# Tuning a minibinder against an archaeal tRNA methyltransferase

An arginine reaches out from a helix of the target, its long, positively charged side chain lying near an exposed strand and a patch of hydrophobic residues. This site belongs to an archaeal tRNA(Phe) 7-((3-amino-3-carboxypropyl)-4-demethylwyosine(37)-N(4))-methyltransferase. All structures and outcomes here are computational predictions rather than measurements, and real binding may differ.

Target sequence: MSFDTDKQKTLKKMLSNDKSNKGSVDKPIQNLLDKINTLDDYYTTSSCSGRIILIKIPESGSKKDTNFLLRTHELANADELITLIHKLKELETVWLRQEPVILHVAARTLKDASKLLRLVRIIGFKRCGLFEVEKRFLMELVSTEKIDAIIAKDGEVLVSDKYIRVLVEEANKRLKRTWEKTKKLEKELSTIK

Starting binder: NRILLDIFEDDNTVILKVYDDDGDDDDDYLQAVMKNDDDDDDEFDEKMLSAARKLIELFRRRR

Structure prediction before any mutation:
């Protein structure tokens, strides 16, 4: 199947999924996606504008979706997190994670992928690369804003409420930074035709 | 975790780097260096793609 056919199919799927989601939180990334998708040699396949999550890892090591205590693409509220953390009753480990913007982009050719990888590297996206080069040239573009902090172990909260408030403040700052990098990439895409 | 291919270009040299995106071990990668020796652009692009695919397969075998 040709690149152009795959692109149009992917864009149609994205429009269908958007009908069910009024993502006001995704406004900064939506402009970036639109710009990428207007380029002849690229299209987006998935994206995340960045998020803050509170996740518990059960002692069994199960990979179930029920492990999320909180998952937000907006600035986090420290009082909400503190309330959730104080409800722990089990032998579980709880982490607070802040994750940066992540984009998956298909390129027409390996050379087109190389051009975009160079651009994002200059902007400060560090852990980027192609994860598929057989049927398509698919890239993962990830910014650097990241927190991964243990909050509780075996049901014991290891940190004070004051620490949690500072950690949330730092996570919110980093989430804002990843949105700023998203806007910077949006502006710099004008150098690619 | 995913295997990632990054590409670095400098004048007539291309560096292909394959690594694991888990982020814990910066020393776990494979690298190939290629020089564009006056092949036409389409011919060099074919060589680069072939090298990239081979490098990814070699890295996958090590894991």
């Amino acid at each position: 199947m040709s690149f152009d056919t795959d692109k149009q199919k992917t864009l149609k799927k994205m429009l269908s999924n958007d009908k069910s989601n009024k993502g006001s939180v995704d406004k900064p990334i939506q402009n970036l996606l639109d710009k990428i998708n207007t380029l002849d040699d690229y299209y987006t396949t998935s994206s995340c504008s960045g998020r803050i999550i509170l996740i518990k890892i059960p002692e069994s090591g199960s990979k179930k979706d029920t492990n999320f205590l909180l998952r937000t693409h907006e600035l986090a509220n420290a009082d909400e997190l503190i309330t959730l953390i104080h409800k722990l009753k089990e032998l579980e480990t709880v982490w607070l994670r802040q994750e940066p913007v992540i984009l998956h982009v298909a390129a027409r050719t390996l050379k087109d992928a190389s051009k975009l990888l160079r651009l994002v590297r200059i902007i400060g996206f560090k852990r980027c690369g192609l994860f598929e080069v057989e049927k398509r040239f698919l890239m993962e573009l990830v910014s650097t804003e990241k927190i991964d902090a243990i909050i509780a172990k075996d049901g014991e909260v290891l940190v004070s409420d004051k620490y949690i408030r500072v950690l949330v403040e730092e996570a919110n700052k980093r989430l804002k930074r990843t949105w700023e990098k998203t806007k910077k990439l949006e502006k710099e895409l004008s150098t690619i035709k | 975790n995913r295997i990632l291919l990054d590409i670095f270009e400098d004048d007539n040299t291309v560096i292909l780097k394959v690594y694991d995106d888990d982020g814990d071990d910066d020393d776990d990668y494979l690298q190939a260096v290629m020089k564009n020796d006056d092949d036409d652009d389409d011919e060099f692009d074919e060589k680069m793609l072939s090298a990239a695919r081979k490098l990814i397969e070699l890295f996958r075998r090590r894991r």

The binder has 63 residues, so every residue numbered above 100 is the target's. The binder's first strand pairs with the target backbone at Leu130 and passes the arginine, Arg121, while its helix covers Leu110, Val133 and Phe137. Each variant is compared with the parent sequence, the best design so far.

## 1. Positions 7, 19 and 49

Mutating Ile7 to Arg, Tyr19 to Lys and Leu49 to Met is predicted to impair binding severely. No reliable complex emerges. In the parent, Ile7 and Leu49 both rest against target Leu110, and Tyr19 hydrogen-bonds to the Cys128 backbone. A charged arginine probably suits the Leu110 surface poorly, though all three mutations may contribute.

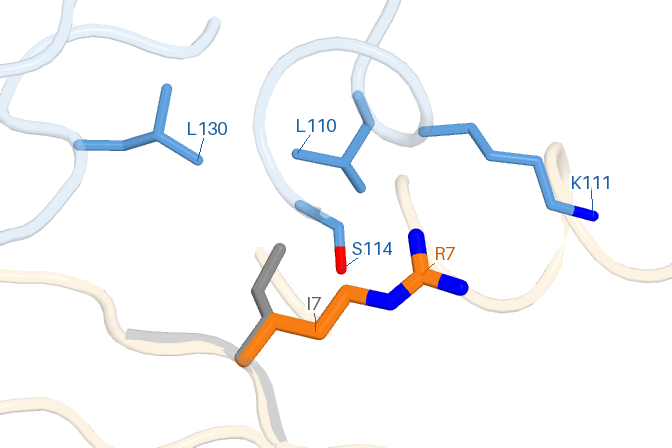
Ile7 to Arg, overlaid on the parent's pose near target Leu110 and Ser114, with the old side chain gray, the new one orange and target residues blue. Dashes in these pictures mark polar contacts in a single prediction; the text counts only contacts that most of the models share.

## 2. Positions 4, 6 and 8

Changing Leu4 to Tyr, Asp6 to Met and Phe8 to Ile is predicted to impair binding. Tyr4 gains a hydrogen bond to target Glu140, but Met6 gives only nonpolar contact where Asp6 formed a salt bridge with Arg121. Ile8 scarcely reaches that arginine, and the Ile7 backbone loses its bond to it. The weaker hold on Arg121 may outweigh the gain.

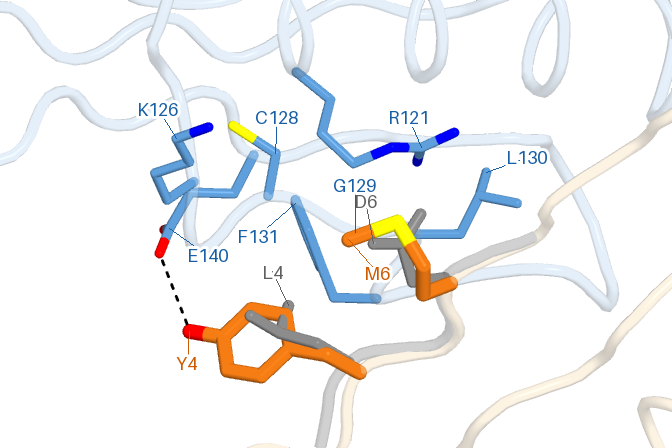
Leu4 to Tyr and Asp6 to Met, with target Arg121, Phe131 and Glu140.

## 3. Positions 4, 45 and 49

With Leu4 to Met, Asp45 to Asn and Leu49 to Val, binding is predicted to improve. Met4 and Val49 keep their predecessors' partners. Asp45 only grazed target Lys111, whereas Asn45, whose amide can both donate and accept hydrogen bonds, engages the backbone of Leu110 and Lys111. Ile7 also reaches Leu130. These gains plausibly offset contacts lost by Arg2, Tyr19 and Ile56, and all three mutations enter the parent sequence.

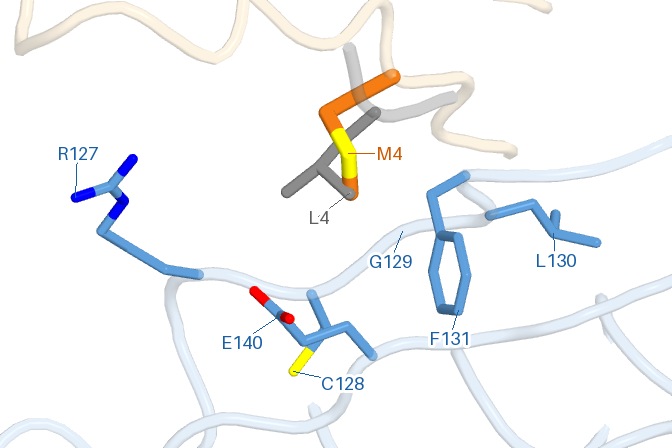
Leu4 to Met beside target Gly129 and Phe131.

## 4. Positions 5, 7 and 19

The combination of Leu5 to Phe, Ile7 to Val and Tyr19 to Leu is predicted to impair binding greatly. The binder cannot be placed with any certainty. Leu5 makes the backbone pairing with target Leu130, and Ile7 sits against the same residue. Enlarging one side chain while shortening the other may spoil the strand's fit.

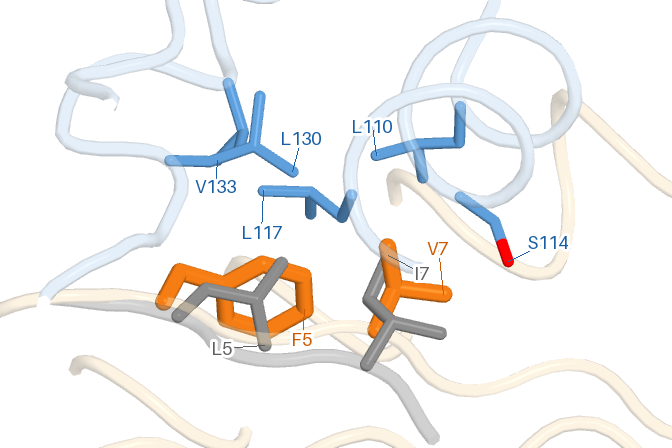
Ile7 to Val and Leu5 to Phe, with target Leu110, Leu117 and Leu130.

## 5. Positions 3, 6, 21 and 56

Taking Ile3 to Gln, Asp6 to Arg, Asp21 to Asn and Ile56 to Lys is predicted to impair binding sharply. The binding mode becomes uncertain. Arg6 would put a positive charge where a salt bridge to target Arg121 used to be, a likely source of repulsion. Any benefit from removing the negative charge near Glu140 at position 21 stays hidden.

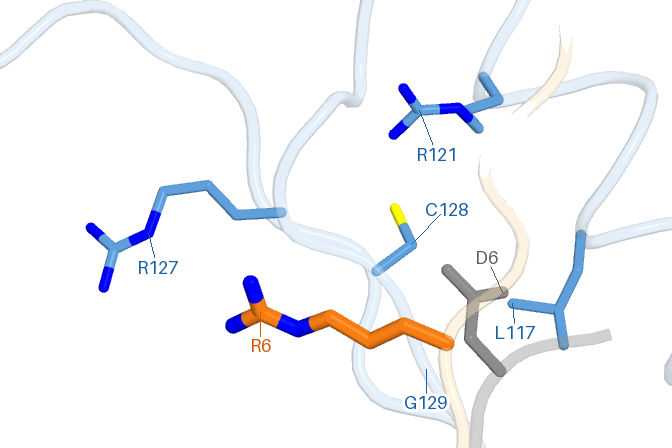
Asp6 to Arg near target Arg121 and Cys128.

## 6. Positions 2, 3 and 5

When Arg2 changes to Asn, Ile3 to Leu and Leu5 to Asn, binding is predicted to be heavily impaired. No dependable arrangement is found. Asn2 cannot reproduce the salt bridge from Arg2 to target Glu140, and Asn5 would set a polar amide against hydrophobic Leu130. Either could loosen the strand.

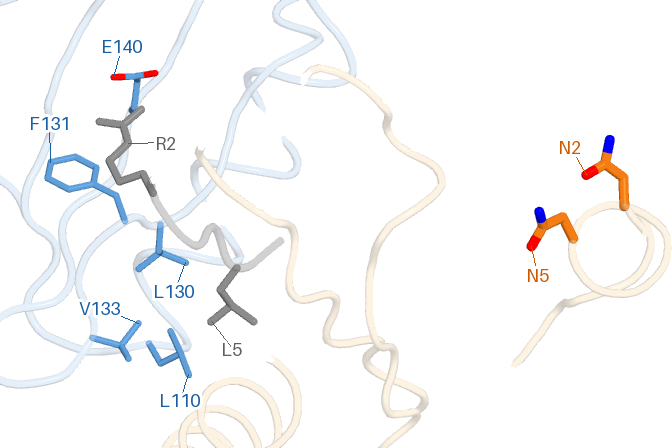
Leu5 to Asn and Arg2 to Asn, overlaid on the parent's pose near target Leu130, Phe131 and Glu140.

## 7. Positions 3, 49 and 53

Mutating Ile3 to Leu, Val49 to Leu and Arg53 to Phe is predicted to impair binding greatly. Positions 3 and 49 keep their contacts. Phe53 still lies against target Val133 and Glu134, but its ring cannot form the arginine's hydrogen bonds to their backbone or its salt bridge to Glu134. That loss is the likeliest cause.

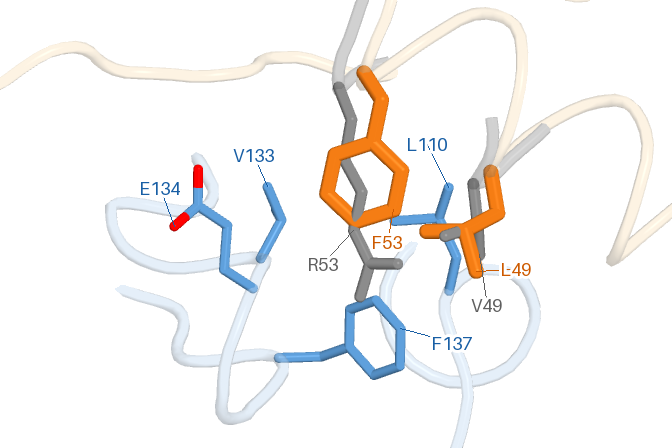
Arg53 to Phe and Val49 to Leu, with target Leu110, Val133, Glu134 and Phe137.

## 8. Positions 4, 17 and 34

For Met4 to Leu, Lys17 to Val and Met34 to Ile, the prediction is strongly impaired binding. Leu4 touches target Gly129 and Phe131 as Met4 did, and the other two positions lie off the interface. Ile56 regains Val133, while Asn45 loses its bond to the Leu110 backbone. These small shifts hardly explain so large a drop.

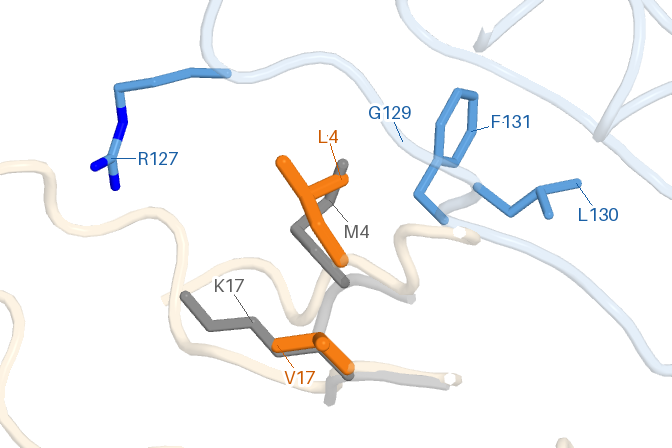
Met4 to Leu and Lys17 to Val, with target Gly129 and Phe131.

## 9. Positions 5, 6, 9 and 41

Changing Leu5 to Phe, Asp6 to Tyr, Glu9 to His and Asp41 to Glu is predicted to impair binding severely. The complex is too uncertain to inspect. The parent uses these positions to reach target Leu130, Arg121, Ser114 and Lys111, respectively. Adjacent aromatic rings may crowd the paired strand, and tyrosine lacks the charge that attracted Arg121.

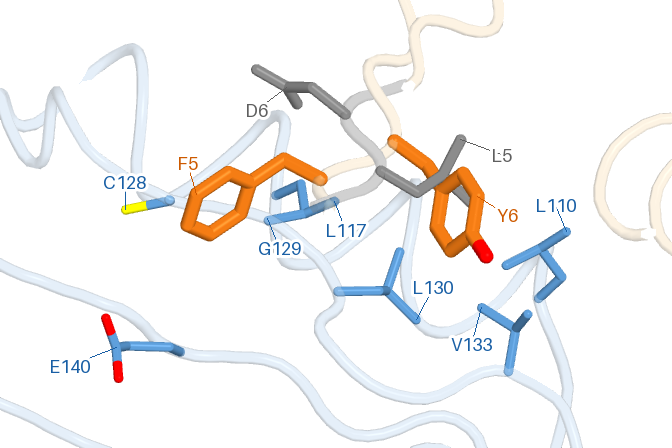
Leu5 to Phe and Asp6 to Tyr, overlaid on the parent's pose near target Leu117, Cys128 and Leu130.

## 10. Positions 2, 21 and 45

With Arg2 to Tyr, Asp21 to Glu and Asn45 to Ala, binding is predicted to be impaired. Tyr2 retains contact with target Phe131 but forfeits the Glu140 salt bridge, and alanine has no amide to bond with the Leu110 and Lys111 backbone. A new hydrogen bond from the Glu21 backbone to Arg127 apparently does not compensate.

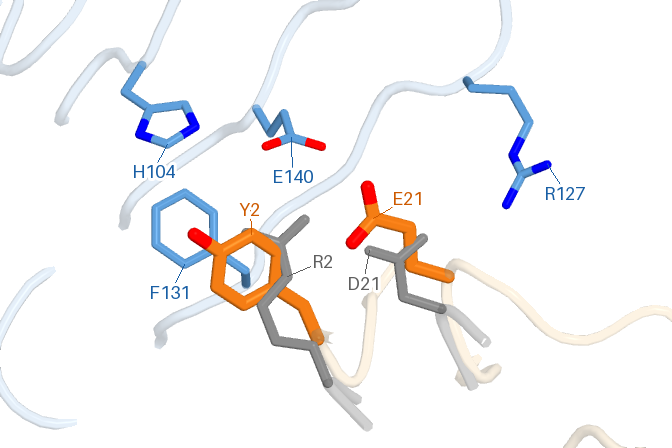
Arg2 to Tyr and Asp21 to Glu, with target Arg127, Phe131 and Glu140.

## 11. Positions 4, 41 and 56

The combination of Met4 to Val, Asp41 to His and Ile56 to Met is predicted to impair binding greatly. The shorter Val4 no longer reaches target Phe131, His41 gives up the Lys111 salt bridge, and Asn45 loses its backbone partners. Met56 makes fuller contact with Val133, seemingly too little to offset losses on both strand and helix.

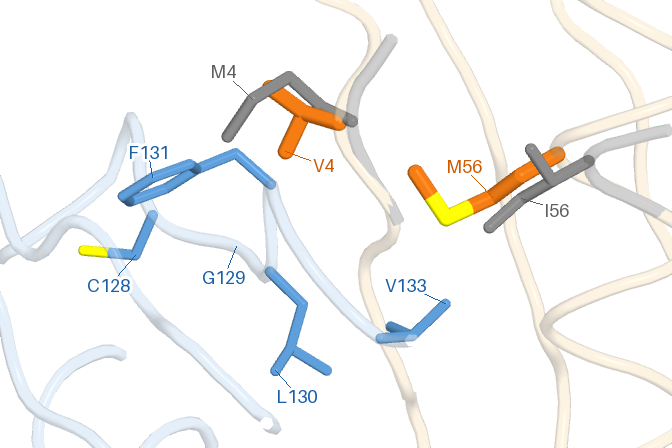
Met4 to Val and Ile56 to Met, with target Gly129, Phe131 and Val133.

## 12. Positions 6, 8 and 34

Mutating Asp6 to Asn, Phe8 to Tyr and Met34 to Ile is predicted to improve binding. Asn6 trades the salt bridge for hydrogen bonds to both target Arg121 and the Cys128 backbone, a link that may matter more than charge. Tyr8 keeps a ring against Arg121, Glu9 gains a salt bridge to Arg118, and Asn45 reaches Thr109. All three mutations carry forward. Ile34 remains off the interface, and its presence here suggests it was not the main problem in variant 8.

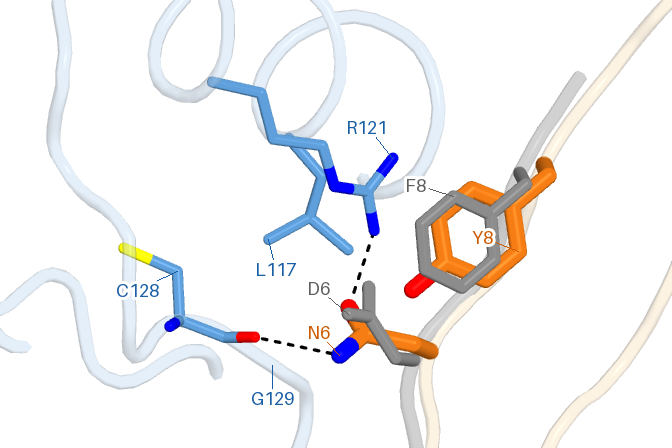
Asp6 to Asn and Phe8 to Tyr, with target Arg121 and Cys128.

## 13. Positions 2, 7 and 56

Taking Arg2 to Gln, Ile7 to Leu and Ile56 to Phe is predicted to impair binding. Gln2 drops the salt bridge to target Glu140. Leu7 keeps Leu110 but loses Ser114, Leu130 and the backbone bond to Arg121, suggesting that branching matters as well as size. Phe56 adds contact with Phe131 and Val133, while Asn45 slips from Thr109 and Leu110.

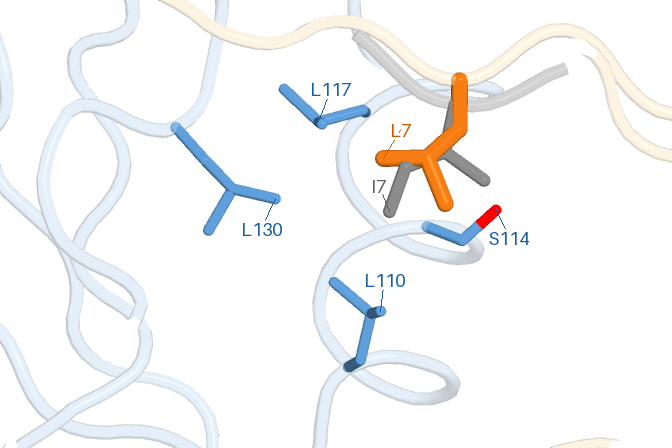
Ile7 to Leu among target Leu110, Ser114, Leu117 and Leu130.

## 14. Positions 4, 19, 22 and 49

When Met4 changes to Tyr, Tyr19 to Leu, Asp22 to Ala and Val49 to Ala, binding is predicted to be greatly impaired. Tyr4 hydrogen-bonds to target Glu140 but leaves Leu130 and Phe131. Ala49 falls short of Leu110, and Asn45 loses its bond there too. Positions 19 and 22 had little or no contact, so thinner hydrophobic coverage is a plausible explanation.

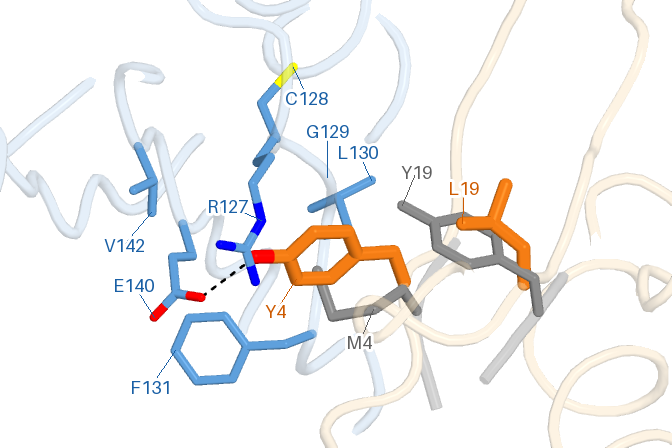
Met4 to Tyr and Tyr19 to Leu, with target Cys128, Phe131 and Glu140.

## 15. Positions 2, 8 and 49

For Arg2 to Glu, Tyr8 to Leu and Val49 to Ala, the prediction is severely impaired binding. No trustworthy placement results. Glu2 would face the like charge of target Glu140, Leu8 removes the ring against Arg121, and Ala49 offers less surface to Leu110 and Phe137. Their separate effects cannot be told apart.

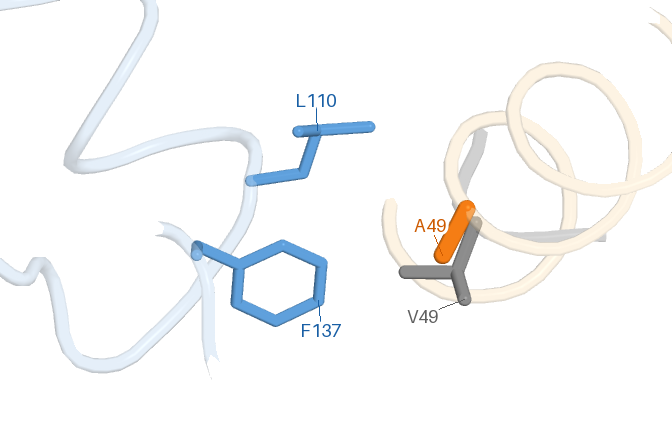
Val49 to Ala beside target Leu110 and Phe137.

## 16. Positions 1, 21, 44 and 57

Changing Asn1 to Gly, Asp21 to Glu, Phe44 to Leu and Glu57 to Ala is predicted to improve binding. Leu44 settles against target Lys111, which Phe44 did not steadily touch. Glu9 switches its salt bridge from Arg118 to Lys111, and Asp41 lets go of that lysine. This rearrangement may explain the gain, since Gly1 and Ala57 make no lasting contact and Glu21 stays near the like-charged Glu140. All four mutations join the parent sequence.

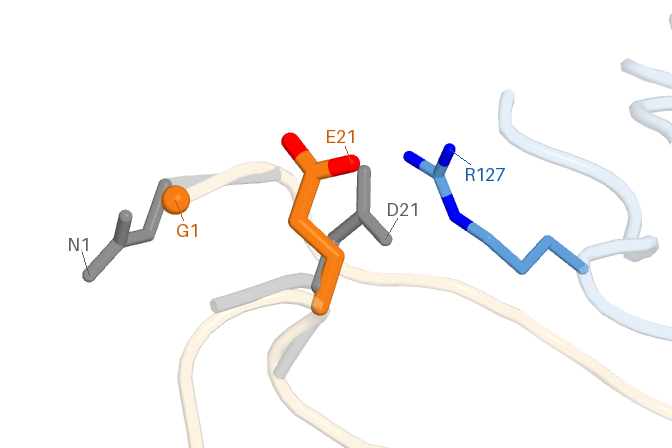
Asp21 to Glu and Asn1 to Gly, with target Arg127.

## 17. Positions 3, 5, 6 and 41

With Ile3 to Arg, Leu5 to Glu, Asn6 to Asp and Asp41 to Pro, binding is predicted to be sharply impaired. The binder's position is unresolved. Glu5 would bury a charge against target Leu110 and Leu130, Asp6 gives up the amide that linked Arg121 with Cys128, and proline may disturb the binder's helix.

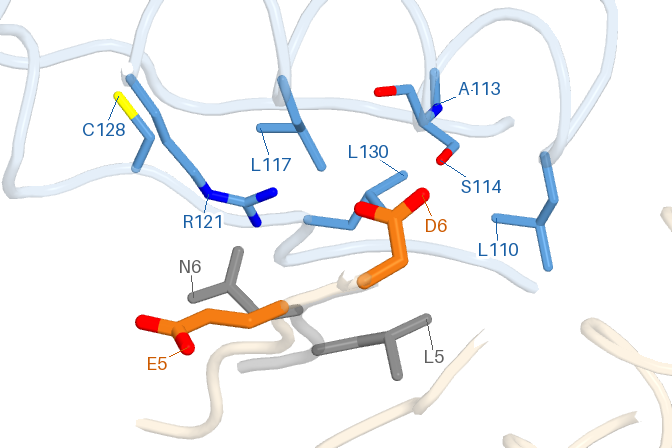
Asn6 to Asp and Leu5 to Glu, overlaid on the parent's pose near target Leu110, Arg121 and Leu130.

## 18. Positions 6, 44 and 56

Mutating Asn6 to Gln, Leu44 to Glu and Ile56 to Gln is predicted to impair binding. Gln6 preserves the bonds to target Arg121 and Cys128, Glu44 replaces nonpolar contact with a salt bridge to Lys111, and Gln56 still only brushes Val133. The contacts do not explain the decline, although exposed salt bridges often add little because water competes for the charges.

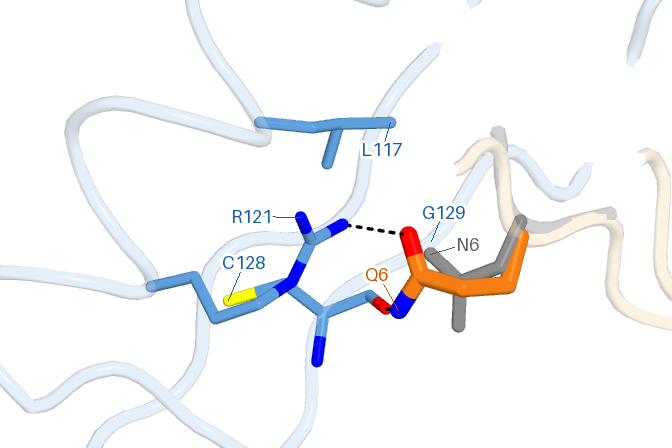
Asn6 to Gln beside target Arg121 and Cys128.

## What the target wants

The best design is variant 16, which includes the mutations of variants 3 and 12. It is predicted to bind far better than the start, with a confidently modelled interface.

Final binder: GRIMLNIYEDDNTVILKVYDEDGDDDDDYLQAVIKNDDDDDDELNEKMVSAARKLIALFRRRR

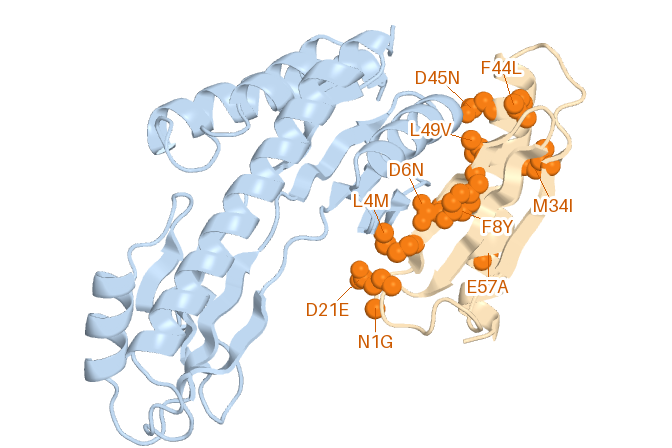
The final complex, with the target pale blue, the binder pale orange and side chains that differ from the start as orange spheres.

Because mutations always came in groups, preferences at single positions are inferences. On the binder's strand, the predictions favor Leu5 and Ile7 against target Leu110 and Leu130, and flexible Met4 over Gly129 and Phe131. Target Arg121 is best met by a short amide at position 6, which also reaches the Cys128 backbone, and an aromatic ring at position 8. Arg2 and Glu9 supply opposite charges for target Glu140 and Lys111.

On the binder's helix, the predictions favor aliphatic side chains at 44, 48 and 49 to cover target Lys111, Leu110 and Phe137. Asn45 bonds to the backbone of Leu110 and Lys111, and Arg53 engages Val133 and Glu134 through backbone hydrogen bonds and a salt bridge to the glutamate.

They argue against polar or aromatic residues at 5, replacing Ile7, shrinking 45 or 49 to alanine, and removing either arginine. Reversing charge to repel target Arg121 or Glu140 also accompanies poor predictions. Extra contacts from Tyr4 or a different residue at 56 never make up for what is lost elsewhere in those variants.